Mutating a minibinder against EthD

The target is the ethyl tert-butyl ether degradation protein EthD from Pseudomonadota.

Target sequence: MITRTAVFEGMIKPGREEAFKHAVVTRLGPAWKAFPHALDVRLFYIEDADEGAPPIVMMQQIDYPSREALAEALASPARDAARAATLEVLEMFEGRFYHYVSEGNAVEAVEAAQTR

Starting binder sequence: SPFRSLDALRAYYAAYLARLGARQAALNAQLRAAYADENDPSLSRGARRRARRRIDALLEEKEQLDQQYDRDQNEYGRLAFVVQQQERQNQ

This is the structural model for those sequences.
Amino acid sequence: MITRTAVFEGMIKPGREEAFKHAVVTRLGPAWKAFPHALDVRLFYIEDADEGAPPIVMMQQIDYPSREALAEALASPARDAARAATLEVLEMFEGRFYHYVSEGNAVEAVEAAQTR
Amino acid sequence: SPFRSLDALRAYYAAYLARLGARQAALNAQLRAAYADENDPSLSRGARRRARRRIDALLEEKEQLDQQYDRDQNEYGRLAFVVQQQERQNQ
């Protein structure tokens, strides 16, 4: 399984917290759900972090069955819609917006692969 | 900031990022065509090797263009904050 994680590192502009969350749900949410091949779409608002951790406000994740499925999703019109909605949200945010792509495995599956 | 209002910034970046996005879509269409050639069993080995070389060149261009889009999207967010602060101070 392949997971693409969006990270919002920084802070929501003071006084815009409710507008930010509303735009995420009403504008980004539908765009994220429209990505082809998406298996699951998750949203995380960070409530607490260790001292010295990067100041991440929000993360969003989409699971895909393969790297090929992710590539098709990113080549689709859904990416354009998500990009347009992201610009609106970034107006209420001070910081950096970036992504990770990761391979998701159960720990048991990883342990089995390492013993072979 | 070269932008005196949030509306001016929005108009500029909407048009600019749309043009980059269109270039990305065109490049992805060329990649799909080149992959189809590489995987076509009716083509010669030489033709499939040429398709692979084209794929590699297109992937390099795609990486640069994708990175440019990401940098400019983040720059939009940074500039929007700066312009919003300036508008608030002018009120």

All structures and outcomes here are computed predictions, untested by experiment.

Binder R10 forms a salt bridge with target E91, while binder G77 grazes target L90 and F93. Would R10A+G77L help or hurt the predicted interaction?

Result: Hurt. The variant cannot be placed reliably on the target. A lost charge pair or crowding by leucine could be responsible.

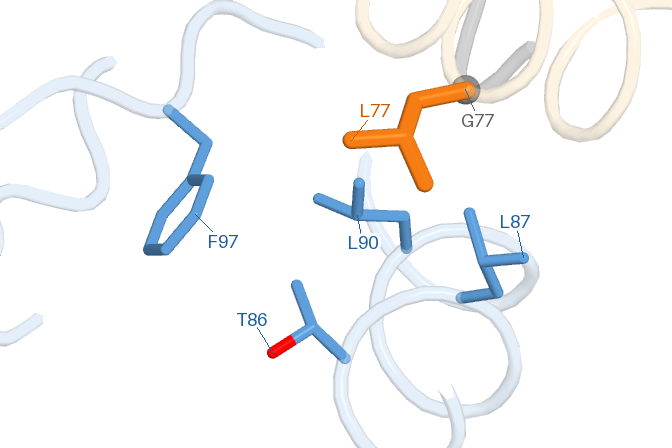
G77L overlaid on the earlier pose, with the old side chain gray, the new one orange, and target T86, L87, L90 and F97 blue. In every panel, a dashed line is a polar contact in that particular model; some don't hold up in repeat predictions, and the text doesn't count them.

R10K puts another positive side chain where arginine meets target E91. Is that good or bad for predicted binding?

Result: Bad. No dependable pose emerges. Charge alone seems insufficient, so arginine's reach or its broad hydrogen-bonding tip may matter.

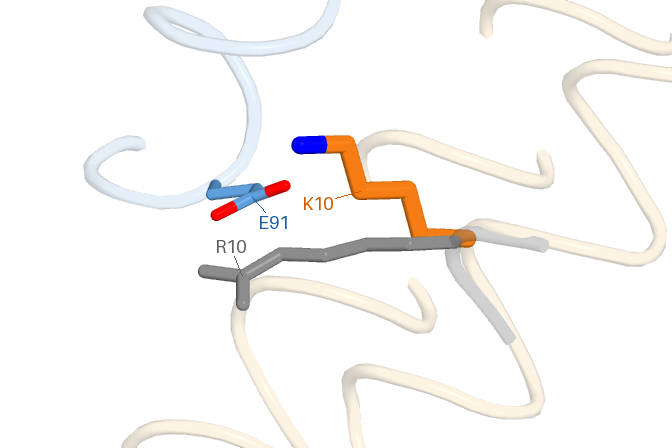
R10K overlaid on the earlier pose, beside target E91.

Binder L17 rests against target L87, and binder R10 pairs with target E91. What is the expected binding outcome of R10K+L17F?

Result: Probably diminished binding, so the starting design remains the parent sequence. Placement is again uncertain, and R10K alone could account for that.

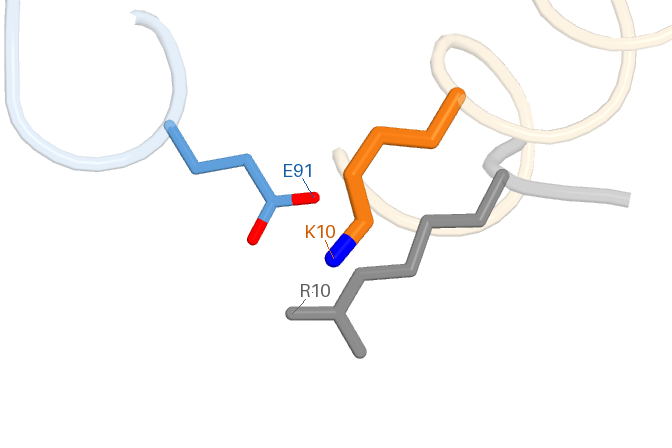
R10K beside target E91.

On the binder's second helix, Y69 lies against target R83, and F81 against target K13 and E94. Is Y69D+F81T harmful or helpful?

Result: Very helpful, the predictions say, and this becomes the parent sequence. D69 forms salt bridges with target R79 and R83, and T81 hydrogen-bonds to target K13. The binder shifts, bringing its L17, N28 and D66 to target R83, A75 and R79, respectively. Acidic and polar groups plausibly suit these positive residues better than aromatic rings do, though neither mutation can be credited separately.

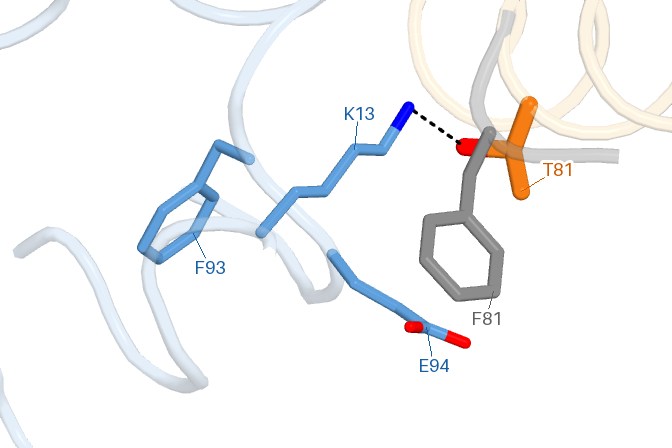
F81T with target K13, F93 and E94.

Binder L17, on the first helix, now touches target R83 and L87. Does the L17F variant show enhanced predicted affinity over the parent sequence?

Result: Yes, enhanced, and L17F is kept. Phenylalanine meets the same partners and may cover their nonpolar parts more fully, although binder N74 loses contact with target R96.

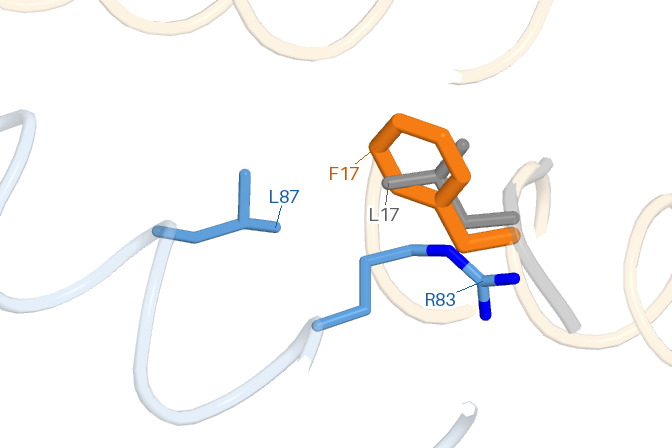
L17F with target R83 and L87.

Farther along the first helix, binder Y35 makes no consistent target contact. What is the predicted effect of Y35M on binding?

Result: Positive. Y35M joins the parent sequence. M35 settles against target E68, binder R52 forms a salt bridge with that glutamate, and binder L59 meets target R67 and E68. Flexible methionine may let this end of the binder sit closer.

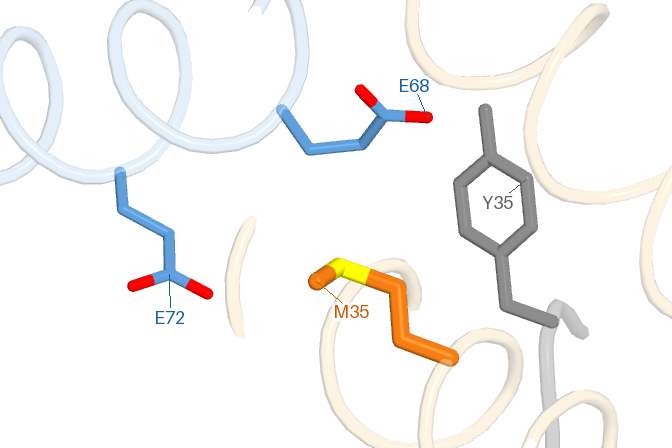
Y35M with target E68 and E72.

Binder Q24 hydrogen-bonds to target R83. Would Q24L help or hurt the modelled interaction?

Result: Neither, really, and it is not kept. Leucine gives up the hydrogen bond and touches target A75, perhaps an even trade.

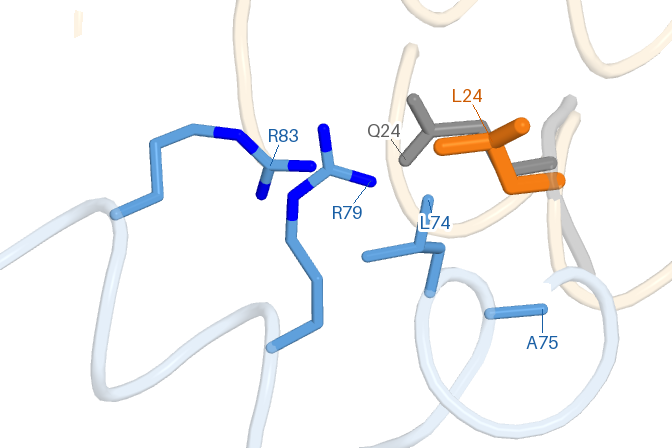
Q24L with target L74, A75, R79 and R83.

Binder L6 touches target E91, and binder D69 pairs with target R79 and R83. Is L6P+D69N good or bad for predicted binding?

Result: Bad. P6 has no lasting contact, and N69 offers only a hydrogen bond to target R83. Losing the negative charge is a likely cause, but proline could also disturb the first helix.

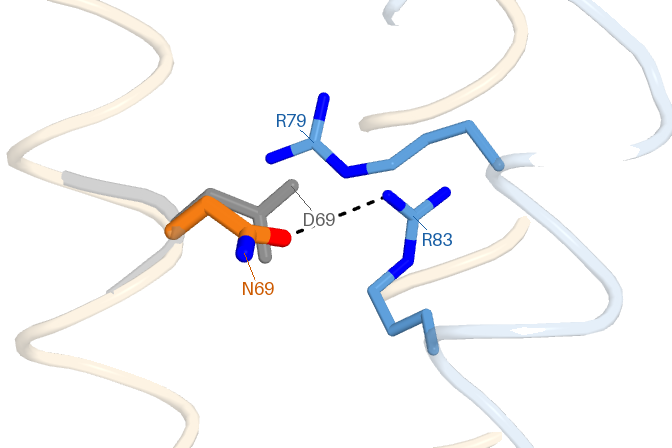
D69N with target R79 and R83.

Binder L31 only brushes target E68 and A71. What is the expected binding outcome of L31F?

Result: Probably unchanged binding, so leucine stays. The ring packs against both residues, binder N28 and R32 gain contacts with target E72, and binder D66 meets target L74. However, binder L59 leaves target R67 and E68, and binder E63 loses its salt bridge to target R67. Gains and losses appear to cancel.

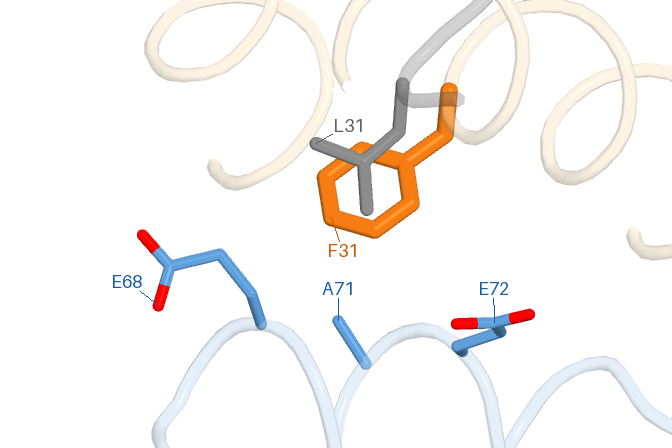
L31F with target E68, A71 and E72.

L6D places an acid where the binder's leucine leans on target E91. Is it harmful or helpful?

Result: Neither, by prediction, and the parent sequence stands. D6 makes no persistent contact, suggesting that the leucine's packing is dispensable.

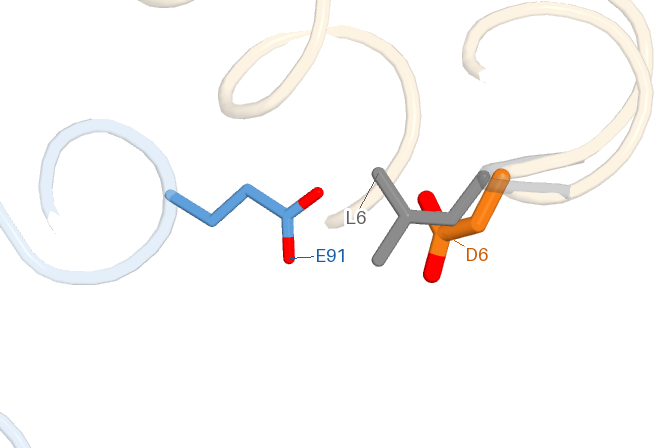
L6D with target E91.

Binder D66 forms a salt bridge with target R79, and binder G77 lightly touches target L90. Does D66W+G77F show enhanced predicted affinity over the parent sequence?

Result: No, greatly diminished. Without a trustworthy pose, contacts cannot explain the drop. Removing the acid may be costly, and either large ring could obstruct the second helix's approach.

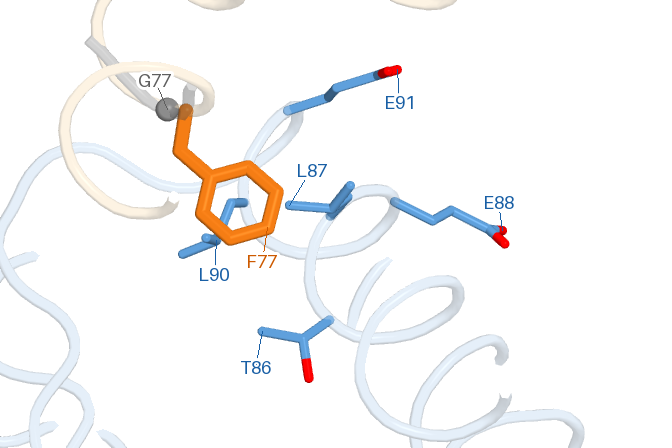
G77F overlaid on the earlier pose, with target T86, L87, E88, L90 and E91.

Binder A25 skims target A75, while binder T81 touches and hydrogen-bonds to target K13. What is the computed effect of A25M+T81Q on binding?

Result: Neutral, and neither mutation is kept. M25 remains marginal. Q81 retains the bond to target K13 and adds others to the backbone of target L90 and F93. Binder D66 meets target L74, but binder R88 nears target K13, where repulsion may offset the gains.

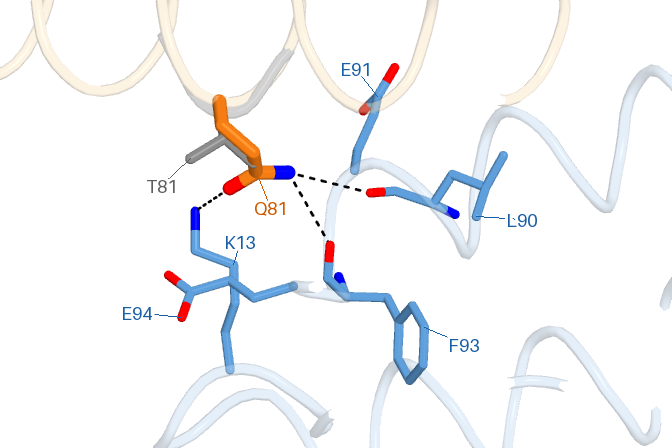
T81Q with target K13, L90, E91, F93 and E94.

Binder Q24 hydrogen-bonds to target R83, and binder N28 sits against target E72 and A75. Would Q24E+N28S help or hurt the predicted interaction?

Result: Neither, really, so the parent sequence is unchanged. E24 touches target A75 and forms salt bridges with target R79 and R83, while binder K62 and D70 gain bonds to the target backbone. Yet E24 also approaches the negative target D80, and S28 hardly reaches target A75, which may erase the benefit.

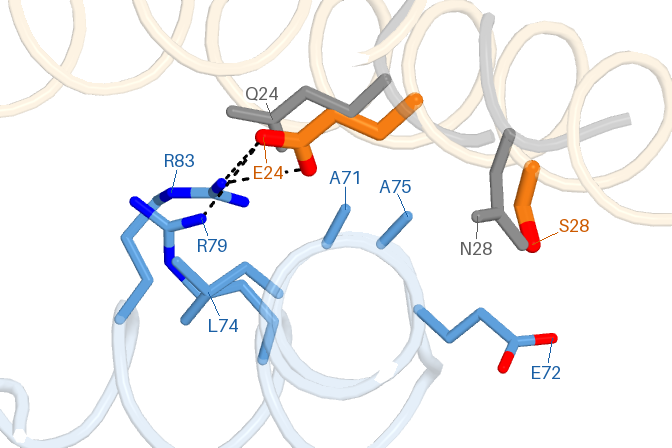
Q24E+N28S with target A71, E72, L74, A75, R79 and R83.

Binder E63 forms a salt bridge with target R67. Is E63F good or bad for modelled binding?

Result: Neither good nor bad, and glutamate stays. Phenylalanine finds no steady partner, so this salt bridge seems to contribute little.

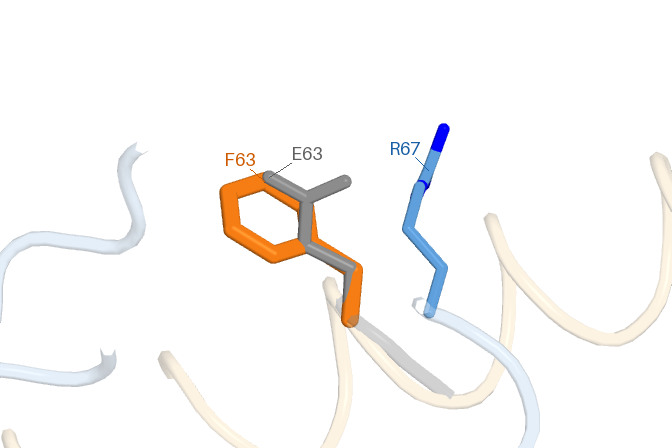
E63F with target R67.

Binder A25 makes only glancing contact with target A75. What is the expected binding outcome of A25S?

Result: Probably unchanged binding, and alanine stays. Serine's contact is equally faint, consistent with a peripheral position.

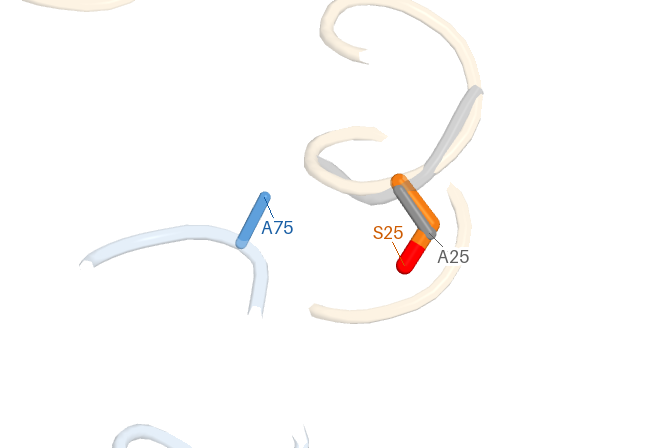
A25S with target A75.

Binder K62 touches target A71, while binder Y76 lies across target L87 and E91 and hydrogen-bonds to the latter. Is K62R+Y76A harmful or helpful?

Result: Harmful, according to the prediction. R62 keeps its contact and adds a salt bridge to target E68, but A76 scarcely reaches target L87. Binder L9, N28 and D70 gain contacts with target L87, A71 and R4, respectively, while binder L6, F17 and N28 lose theirs with target E91, L87 and A75. Removing the tyrosine is the likelier cause, although neither mutation is tried alone.

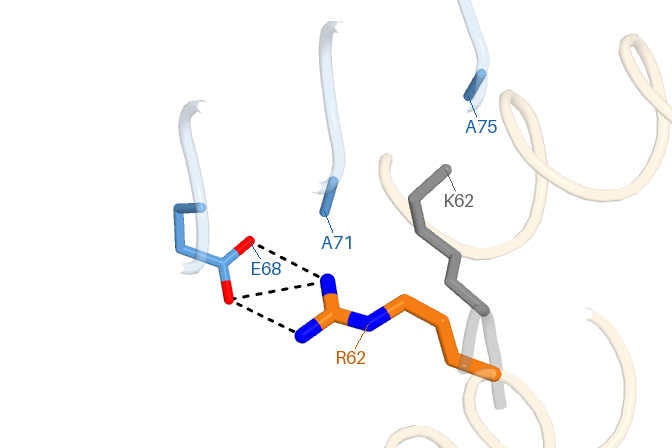
K62R with target E68, A71 and A75.

The best design overall carries L17F+Y35M+Y69D+F81T. It is predicted to bind far better than the starting design, with a confidently modelled interface.

Final binder sequence: SPFRSLDALRAYYAAYFARLGARQAALNAQLRAAMADENDPSLSRGARRRARRRIDALLEEKEQLDQQDDRDQNEYGRLATVVQQQERQNQ

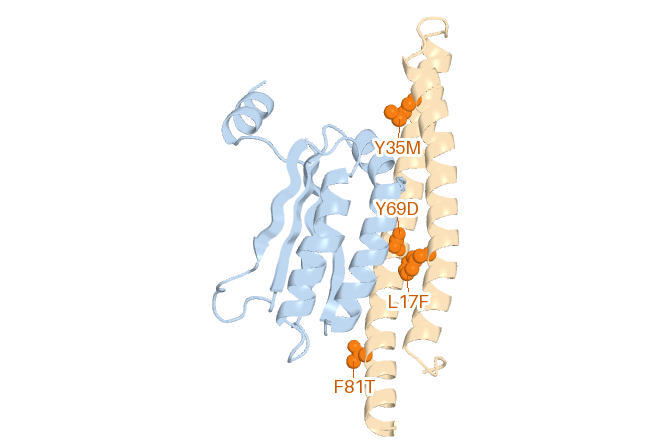
The whole final complex, with the target pale blue, the binder pale orange, and side chains that differ from the start as orange spheres.

The predictions favor a binder that faces target R79 and R83 with acids, here D66 and D69, and offers target K13 a polar partner at binder position 81, where threonine and glutamine both appear acceptable. Around target L87 and E91, they favor binder R10, F17 and Y76: an arginine for the salt bridge and aromatic rings for packing. Near target E68, methionine is preferred to tyrosine at binder position 35. Binder Q73 and N74 also meet target F97, though no variant probes them.

Binder positions 24, 25, 28, 31 and 63 tolerate the mutations tried, and added contacts there bring no clear predicted gain. The predictions argue against replacing binder R10, even with lysine. Less certainly, because the evidence comes from paired mutations, they disfavor bulky residues at binder positions 66 and 77, neutralizing D69, trimming Y76, and proline at position 6.